# Nanobody mutations against UPF0250 protein MoryE10_24710

This page follows a nanobody, a single-domain antibody fragment, through successive mutations against UPF0250 protein MoryE10_24710 from *Methylogaea oryzae*. The target sequence shown may be one domain of the full protein.

Target sequence: MSEAAQPLLTFPCDFPIKAMGRDGEGFEATVLELVRRHAPDLRENAVAIRPSRNGRYLSVTVTVRAVSQEQLDAIYRELSSSEAVLMAL

Starting nanobody: EVQLVESGGGLVQTGGSLRLSCTASGSISGFKFMGWYRQVPGTQYELVAGIPKFAPDIYEDSVKGRFTISRDNAKNTLYLQMNSLKPEDTGMYYCAGQSFDSVDPSWGQGTQVTVSS

Modelled complex:
């Protein structure tokens, strides 16, 4: 949740990273590229995609085995800097 | 850092209406996306409706035609008009936004919406 006063993660953990963007060619690939820069060993079932009903937007969830807060922060920094990613959760 | 505060939730009967407001402590013009999410405890957050900066508004299928998202940049406020409410709309509603220059999204504390039969 966004109330960030006290939450701490215990590493390693499976952490679902959700990115939302326009449903266009390559959004899933873009999200995966950005995540893999800091989490290269994604499992085969790590990715779930949910398109909007009208096809304009995608939600891509990538579950990473996170080993540190620094790793997660780096991934979110990549996603937040991308114009293709409307919001990263 | 921009803070978001939700209001307008409450208890309402099936078929009723509520208007949620989300007031920002600063300008919302820098957000690439703003939206409303909802959660029933123990479940995942669900995007209810959103306003991307350069694209048409987004609505979750079950609320399309019943809910209307809007914003007033002069008041730094995001709105969700909820009509024809159903019990399955019950949940905690959160305002959220992502700016181009922030790593973390901004989230409000939430406002409870409860729809009784």
């Amino acid at each position: 949740m966004s109330e960030a006063a006290q939450p701490l993660l215990t590493f390693p953990c499976d952490f679902p990273i959700k990115a939302m963007g326009r449903d266009g060619e390559g959004f899933e690939a873009t999200v995966l590229e950005l995540v893999r820069r800091h989490a290269p060993d994604l499992r085969e079932n790590a990715v779930a995609i949910r398109p909007s009903r009208n096809g304009r937007y995608l939600s891509v969830t990538v579950t990473v085995r996170a080993v540190s807060q620094e790793q997660l922060d780096a991934i979110y920094r990549e996603l937040s800097s991308s114009e293709a990613v409307l919001m990263a959760l | 850092e921009v803070q978001l505060v939700e209001s307008g939730g409450g208890l309402v009967q099936t078929g009723g209406s509520l208007r949620l407001s989300c007031t920002a402590s600063g300008s919302i013009s820098g957000f690439k996306f703003m939206g409303w999410y909802r959660q029933v405890p123990g479940t995942q957050y669900e995007l209810v409706a959103g306003i991307p900066k350069f694209a048409p508004d987004i609505y979750e299928d079950s609320v399309k035609g019943r809910f209307t998202i809007s914003r007033d940049n002069a008041k730094n406020t995001l709105y969700l008009q909820m009509n024809s409410l159903k019990p399955e709309d019950t949940g905690m509603y959160y305002c959220a936004g992502q700016s181009f220059d922030s790593v973390d999204p901004s989230w409000g504390q939430g406002t409870q919406v409860t729809v009784s039969s």

Numbering is sequential along each chain as shown, not an antibody numbering scheme.

## The site

The part of the target discussed here combines a helix running from Gln69 to Ser81, the loop after it (Ser82, Glu83, Val85) and the strand from Leu86 to Leu89. Lys18, Met20, Arg22 and Tyr57 lie on neighbouring strands. The surface is mixed: Met20, Leu86, Met87 and Ala88 are greasy, the end of the helix is rich in serine, and Asp73, Tyr76 and Arg77 offer charge and an aromatic ring.

The starting nanobody had no reliable modelled placement on the target, so its contacts were unknown. Structures and outcomes alike are computed, not measured: each mutation's effect was judged by how a structure prediction model scored the interface with and without it. Each round was compared with the baseline, the best design up to that point.

## Round 1: V103P

V103P, in the third binding loop (CDR3), ranked lower than the baseline, which stayed unchanged. Neither version was placed reliably, so no contact can account for the drop. Proline is more rigid than valine, and that may not have suited the loop as it then stood.

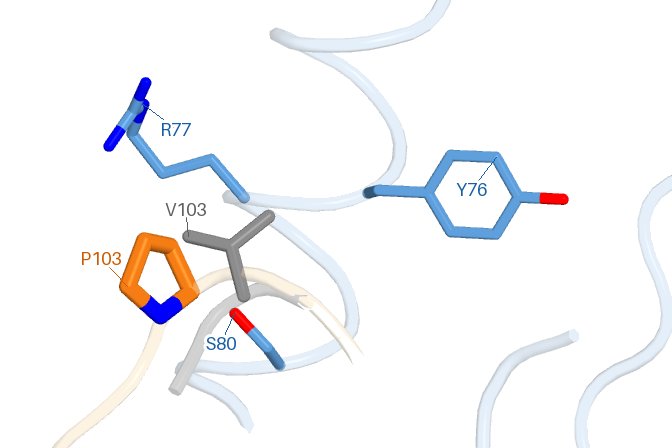
Close-up of V103P with the target's Tyr76, Arg77 and Ser80; the old side chain is gray, the new one orange and the target residues blue. Here and below, any dashes link polar atoms that lie close in one sampled model; the discussion ignores those that don't recur across predictions.

## Round 2: K32R/F33L/D57N

This round changed two neighbours in CDR1, Lys32 and Phe33, and one CDR2 residue, Asp57. The triple mutant was predicted to bind more weakly, and the baseline was kept. K32R preserved a positive charge, F33L gave up an aromatic ring, and D57N removed a negative charge. With no dependable placement before or after, the contacts don't explain the result, and the three effects cannot be separated.

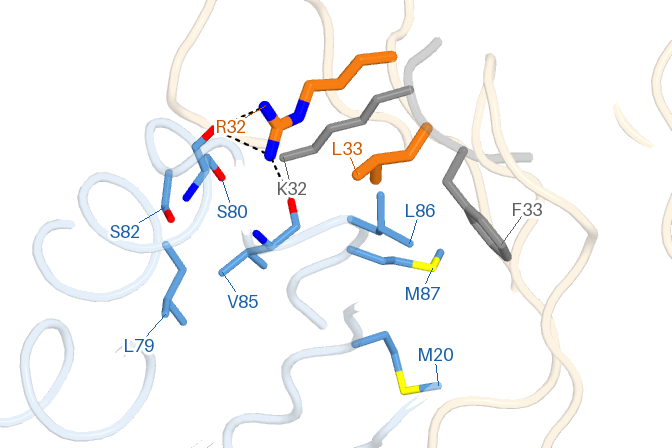
Close-up of K32R and F33L with the target's Met20, Leu79, Ser80, Ser82, Val85, Leu86 and Met87.

## Round 3: A55G

A55G, in CDR2, was expected to be a stronger binder and became the new baseline. The model could now place the nanobody on the target, with Gly55 making only slight contact with the target's Arg22. Glycine is the smallest and most flexible residue, so the likeliest benefit is a better fit of the loop rather than a new attraction. How Ala55 had sat is unknown.

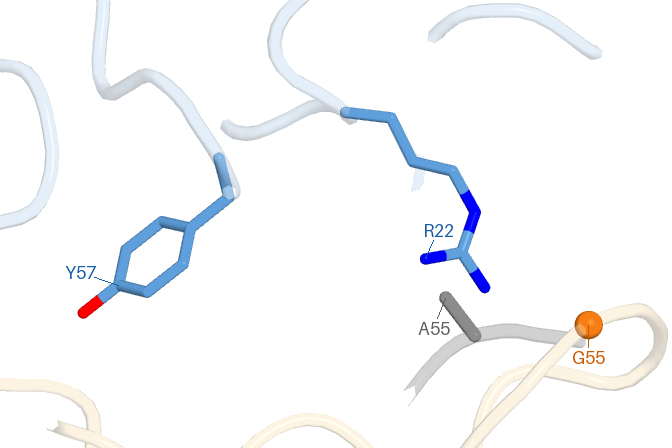
Close-up of A55G with the target's Arg22 and Tyr57.

## Round 4: G55L/F100S/S102T

One CDR2 mutation, G55L, was combined with two in CDR3, F100S and S102T. The modelled interface deteriorated greatly, and the baseline stood. In it, Gly55 lightly touched Arg22, Phe100 lay against the target's Ser81 and Glu83, and the backbone of Ser102 hydrogen-bonded to the target's Ser80. The variant had no reliable placement, so what replaced these contacts is unknown. Losing the large aromatic surface of Phe100 may have contributed, but the round doesn't isolate it.

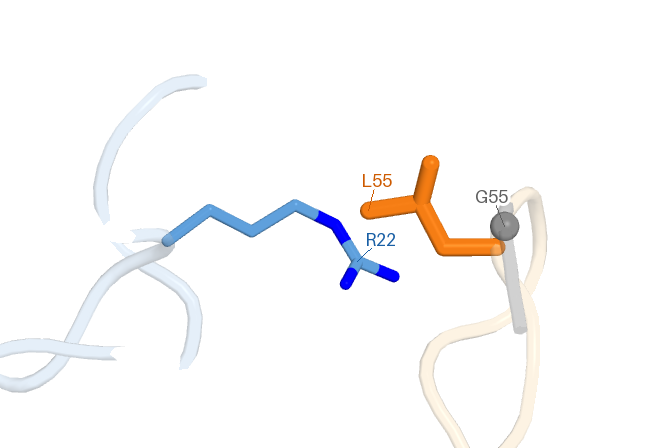
Close-up of G55L, laid onto the earlier design's pose, with the target's Arg22.

## Round 5: F54H/Q98I/D101V

F54H in CDR2 was joined by Q98I and D101V in CDR3. Together they were predicted to destabilize the complex strongly, so none was carried forward. In the baseline, Phe54 used its backbone to hydrogen-bond to Arg22. The Gln98 side chain lay on the target's Met87 and hydrogen-bonded to the backbone of Ala88, while Asp101 reached Ser80 through its backbone and Ser81 through its side chain. Isoleucine and valine side chains cannot form hydrogen bonds, a probable part of the cost. The share of each mutation remains open.

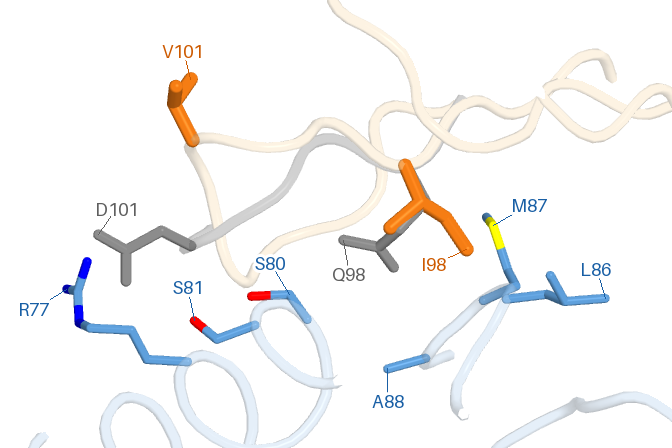
Close-up of Q98I and D101V, laid onto the earlier design's pose, with the target's Arg77, Ser80, Ser81, Leu86, Met87 and Ala88.

## Round 6: V103P

V103P was tried again, now alongside Gly55. It was expected to be a weaker binder than the baseline, which remained in place. This time the old contacts were visible: Val103 rested against Asp73 and Arg77 on the target's helix. The proline variant could not be placed dependably. Proline's stiffness may again have disturbed this loop, since its side chain is still nonpolar and similar in size.

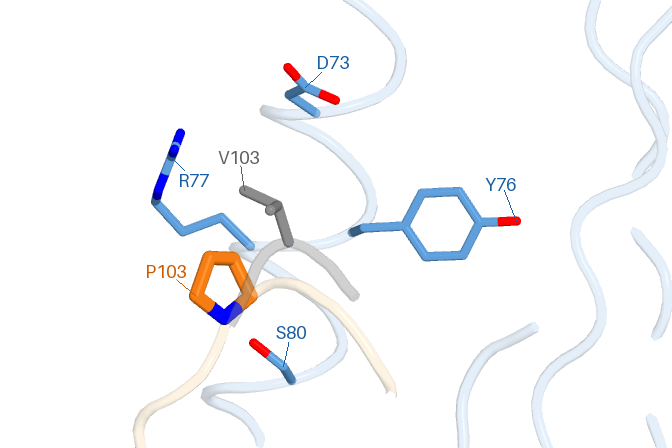
Close-up of V103P with the target's Asp73, Tyr76, Arg77 and Ser80.

## Round 7: P56G/D101T/V103P

P56G in CDR2 accompanied D101T and V103P in CDR3. The combination ranked lower, leaving the baseline as it was. Pro56 had offered a backbone hydrogen bond to Arg22, Asp101 had bonded to Ser80 and Ser81, and Val103 had covered part of Asp73 and Arg77. None of these could be confirmed in the variant. V103P had already ranked lower alone, but that doesn't reveal what P56G or D101T added.

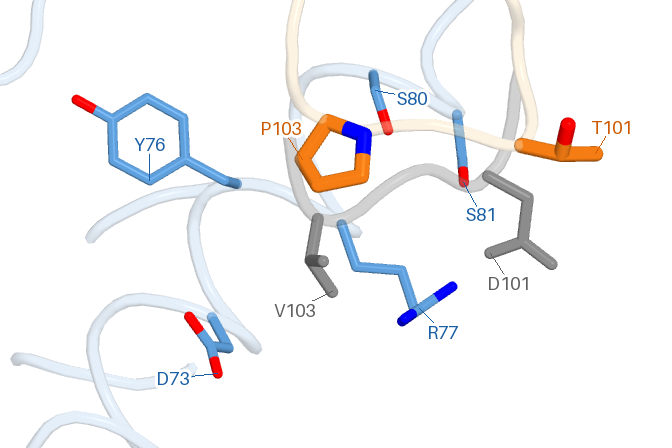
Close-up of V103P and D101T with the target's Asp73, Tyr76, Arg77, Ser80 and Ser81.

## Round 8: F100S

F100S, a single CDR3 mutation, was predicted to bind more weakly and was not kept. Phe100 had covered Ser81 and Glu83, where the target's helix gives way to a loop. Serine is small and polar, so it probably left much of that surface uncovered, though the variant's own contacts could not be modelled reliably. Here the loss can be assigned to position 100 alone.

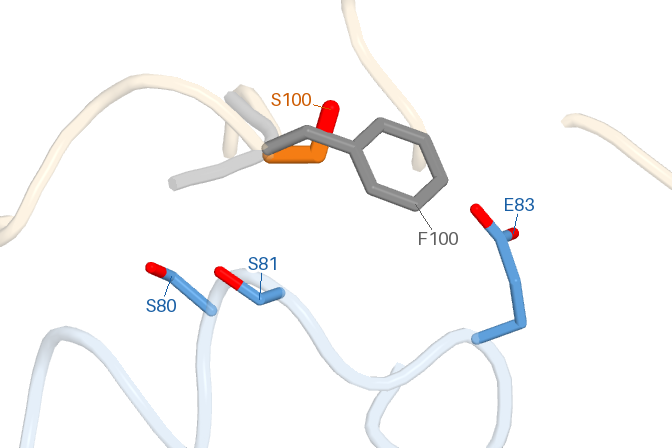
Close-up of F100S with the target's Ser80, Ser81 and Glu83.

## Round 9: I58Q/G97I/D104R

I58Q in CDR2 was paired with G97I and D104R in CDR3. The modelled interface deteriorated, and the baseline held. Ile58 had been in nonpolar contact with the target's Tyr57, Gly97 had no steady contact, and Asp104 only grazed the target's Glu3. Replacing greasy isoleucine with polar glutamine may have weakened the contact with Tyr57. The result belongs to all three mutations, however, and no dependable pose shows how the new side chains sat.

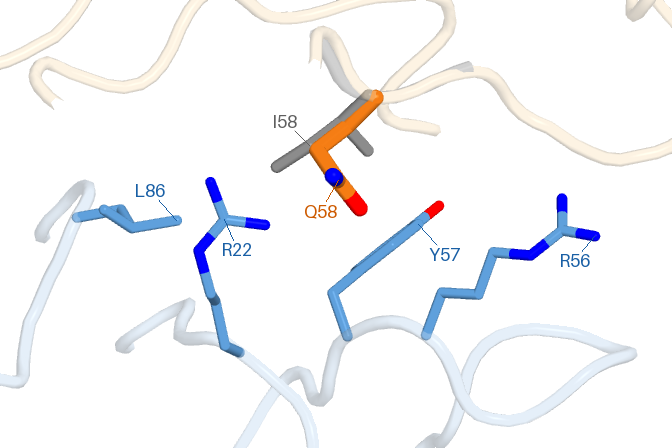
Close-up of I58Q, laid onto the earlier design's pose, with the target's Arg22, Arg56, Tyr57 and Leu86.

## Round 10: G55S/S102M/D104P

G55S in CDR2 came with S102M and D104P in CDR3. This triple mutant was predicted to be a far weaker binder, and the baseline was retained. It put at risk the light touch of Gly55 on Arg22, the backbone hydrogen bond from Ser102 to Ser80, and the faint contact of Asp104 with Glu3. These are modest contacts, and they don't explain so large a drop. A strained loop is possible, but the variant had no trustworthy pose to show it.

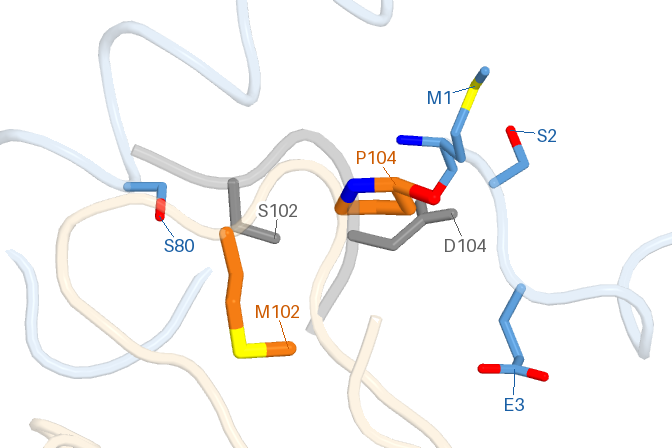
Close-up of S102M and D104P with the target's Met1, Ser2, Glu3 and Ser80.

## Round 11: S102E

S102E, alone in CDR3, ranked lower than the baseline and was set aside. It replaced a small neutral side chain with a longer, negatively charged one. Ser102 had bonded to Ser80 through its backbone, an interaction that doesn't depend directly on the side chain. The contacts therefore give no clear reason for the loss, and the variant's placement was unreliable.

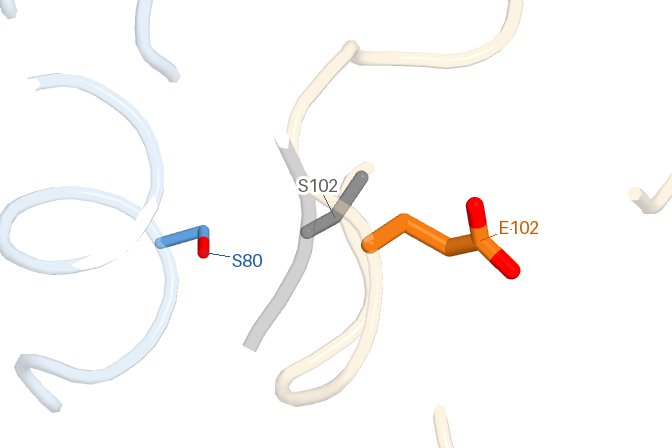
Close-up of S102E with the target's Ser80.

## Round 12: P56G/F100S/V103P

P56G in CDR2 was combined with F100S and V103P in CDR3. Together they were predicted to destabilize the complex, and the baseline did not change. The contacts at stake were the Pro56 backbone bond to Arg22, the Phe100 cover over Ser81 and Glu83, and Val103 against Asp73 and Arg77. F100S and V103P had each ranked lower alone, so the result fits the earlier rounds. The part played by P56G is still unknown.

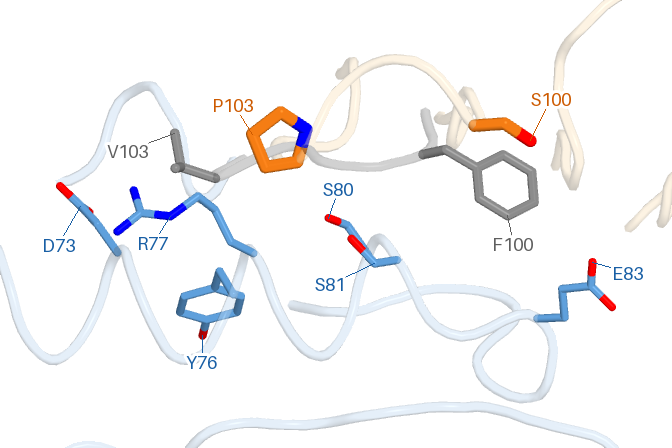
Close-up of V103P and F100S with the target's Asp73, Tyr76, Arg77, Ser80, Ser81 and Glu83.

## Round 13: Q98K

Q98K, another single CDR3 mutation, was expected to be a much weaker binder, so Gln98 stayed in the baseline. Gln98 had combined contact with Met87 and a side-chain hydrogen bond to the backbone of Ala88. Lysine can also hydrogen-bond, but it carries a positive charge, which probably suits this greasy stretch of strand poorly. The model did not settle on a pose for the variant.

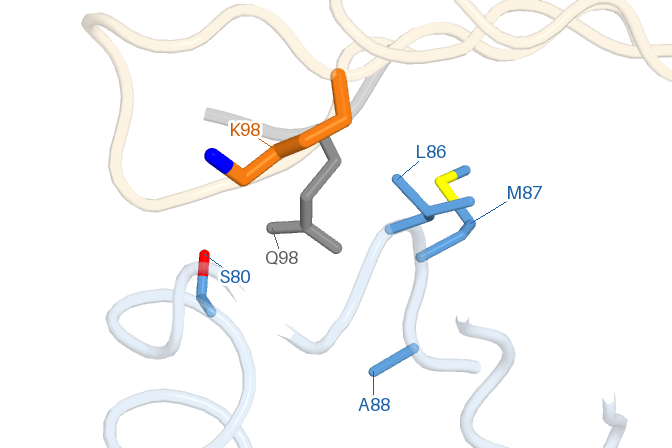
Close-up of Q98K with the target's Ser80, Leu86, Met87 and Ala88.

## Round 14: K32L

K32L, in CDR1, was predicted to bind far more weakly, and the baseline was left alone. The Lys32 side chain had hydrogen-bonded to the backbone of Ser80, Ser82 and Val85, and had also lain along Ser80 and Leu86. Leucine could offer nonpolar contact but no side-chain hydrogen bond, which is the likely reason for the loss. The variant had no firm placement.

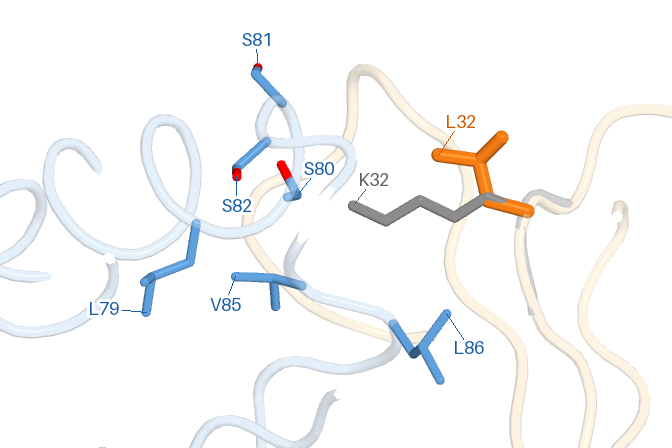
Close-up of K32L, laid onto the earlier design's pose, with the target's Leu79, Ser80, Ser81, Ser82, Val85 and Leu86.

## Round 15: K32A/I58V/S102V

K32A in CDR1, I58V in CDR2 and S102V in CDR3 were made together. The variant ranked lower, and the baseline went forward unchanged. Alanine, like leucine, cannot replace the hydrogen bonds of Lys32, which may account for part of the drop. Ile58 had touched Tyr57 and the Ser102 backbone had bonded to Ser80, but the separate effects of I58V and S102V cannot be read from this round.

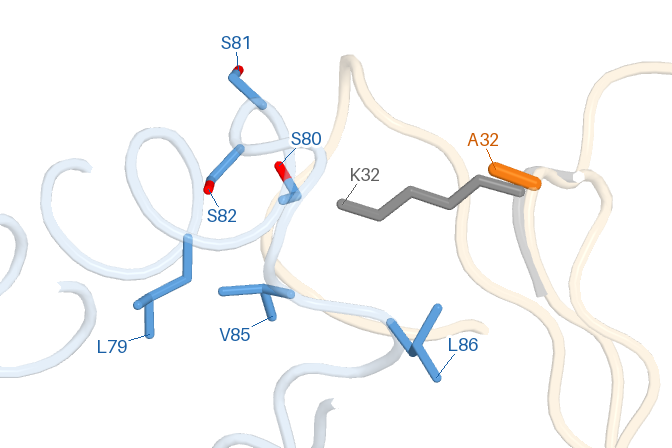
Close-up of K32A, laid onto the earlier design's pose, with the target's Leu79, Ser80, Ser81, Ser82, Val85 and Leu86.

## Round 16: F33L

F33L, tested alone in CDR1, made the modelled interface much worse and was dropped. Phe33 had nestled among the target's Met20, Leu86 and Met87. Leucine is also nonpolar, but it is smaller and has no aromatic ring, so it probably filled this greasy area less well. No reliable pose was available to check that.

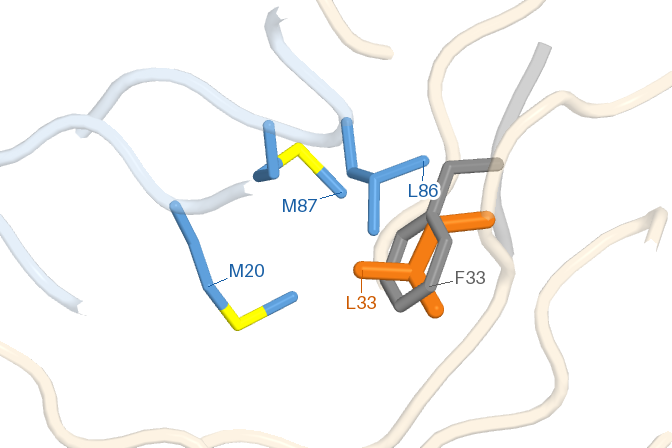
Close-up of F33L with the target's Met20, Leu86 and Met87.

## Round 17: S102E/V103P/D104Y

Three consecutive CDR3 residues changed at once: S102E, V103P and D104Y. The triple mutant was predicted to bind far more tightly and became the new baseline. Glu102 kept the backbone hydrogen bond to Ser80, and Pro103 now lay against Tyr76 and Arg77. Where Asp104 had only brushed Glu3, the Tyr104 side chain hydrogen-bonded to Gln69 and Asp73 and lay against Asp73 and Tyr76. Pro105 gained contact with Ala88, while Asp101 lost its bonds to Ser80 and Ser81.

Tyrosine's aromatic, hydrogen-bonding side chain plausibly helped. S102E and V103P had each ranked lower alone, but D104Y was not tested separately, so the gain belongs to the set.

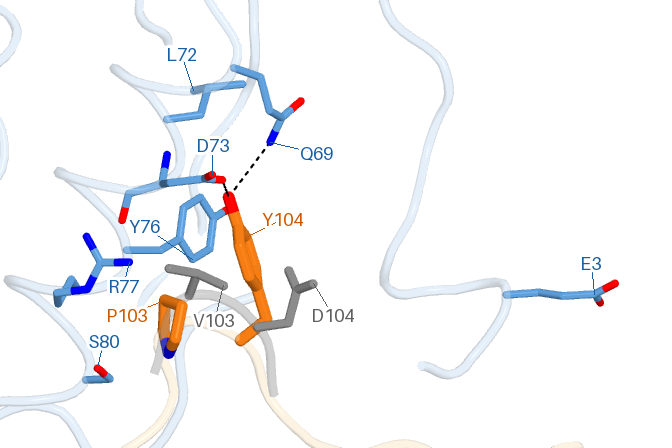
Close-up of D104Y and V103P with the target's Glu3, Gln69, Leu72, Asp73, Tyr76, Arg77 and Ser80.

## Round 18: F33G

F33G, in CDR1, was expected to be a weaker binder than the new baseline, which was kept. Phe33 had again covered Met20, Leu86 and Met87; Gly33 made only slight contact with Met87 and Leu89. Glycine has no side chain to fill the greasy area, a probable cause of the loss. The whole nanobody also sat differently, so the two sets of contacts are not a like-for-like comparison.

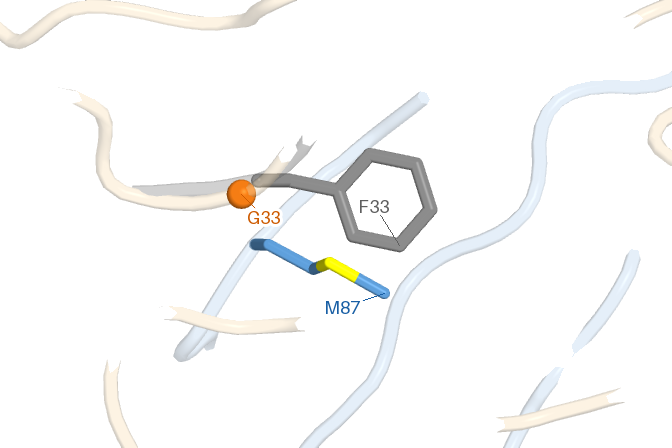
Close-up of F33G, with the old binder laid onto the new pose, and the target's Met87.

## Round 19: I58L/F100L/Y104G

I58L in CDR2 was joined by F100L and Y104G in CDR3. The combination ranked far lower, and the baseline stayed. Y104G removed the side chain that had bonded to Gln69 and Asp73 and covered Asp73 and Tyr76, which probably mattered. F100L also took an aromatic ring away from Ser81 and Glu83, and I58L altered the contact with Tyr57. Without a dependable pose, the loss cannot be divided among them.

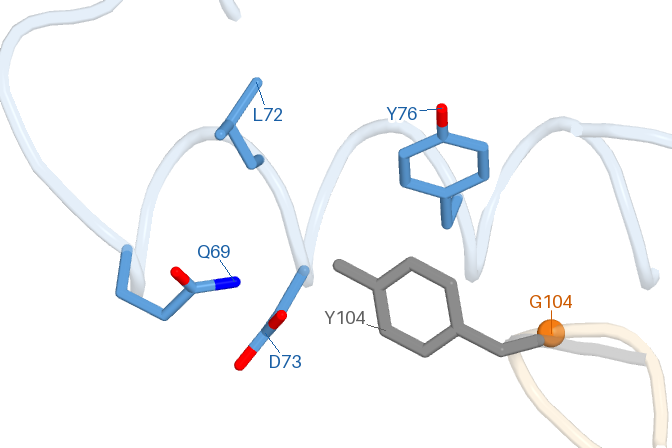
Close-up of Y104G with the target's Gln69, Leu72, Asp73 and Tyr76.

## The resulting design

The best design overall was the one from round 17, which carried A55G/S102E/V103P/D104Y relative to the start. It was predicted to be a far stronger binder than the starting nanobody, with moderate confidence in the modelled interface. Whether it binds in reality is unknown.

Final nanobody: EVQLVESGGGLVQTGGSLRLSCTASGSISGFKFMGWYRQVPGTQYELVAGIPKFGPDIYEDSVKGRFTISRDNAKNTLYLQMNSLKPEDTGMYYCAGQSFDEPYPSWGQGTQVTVSS

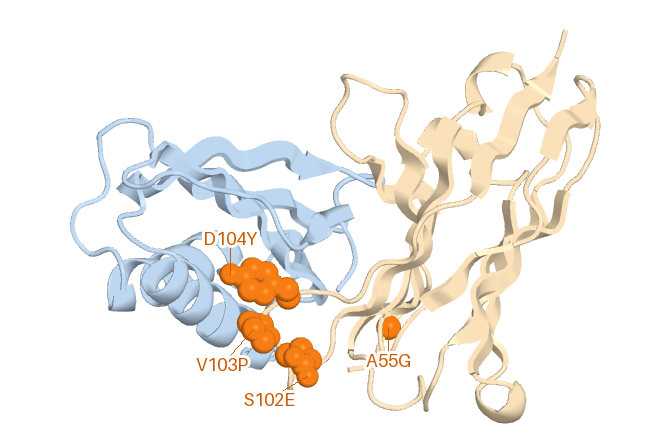
The whole final complex, with the target pale blue, the nanobody pale orange and the side chains that differ from the start shown as orange spheres.

## What this target wants from a binder

The predictions favor a nanobody that covers the greasy strand and also hydrogen-bonds around the end of the helix. In CDR1, position 32 favored a long, positively charged side chain that can reach the backbone of the serine-rich turn; leucine there was predicted to be very costly. Position 33 favored a large aromatic against Met20, Leu86 and Met87, and both leucine and glycine ranked lower.

In CDR3, position 98 favored neutral, polar glutamine, which can touch Met87 and bond to the backbone of Ala88; lysine was strongly disfavored. Position 100 favored phenylalanine over serine beside Ser81 and Glu83. Position 104 appears to suit tyrosine, facing Gln69, Asp73 and Tyr76, but that rests on combined mutations. Glu102, Pro103 and Tyr104 are best treated as a set, because the first two ranked lower when introduced alone into earlier baselines.

In CDR2, glycine was favored over alanine at position 55. Leucine and serine appeared there only in losing combinations, so avoiding bulk is a reasonable but unproven rule. Ile58 supplied nonpolar contact with Tyr57, yet its replacements were never tested alone. The framework residues Tyr37, Leu47 and Trp107 also touched the greasy surface, and Asp61 hydrogen-bonded to the target's Asn54; none of these was varied.

Overall, the predictions advise against trimming the aromatics, removing the hydrogen-bonding ability of Lys32, or placing a charge at position 98. They also suggest that neighbouring loop residues can depend on one another, so a mutation that ranks lower alone may still belong in a favorable combination.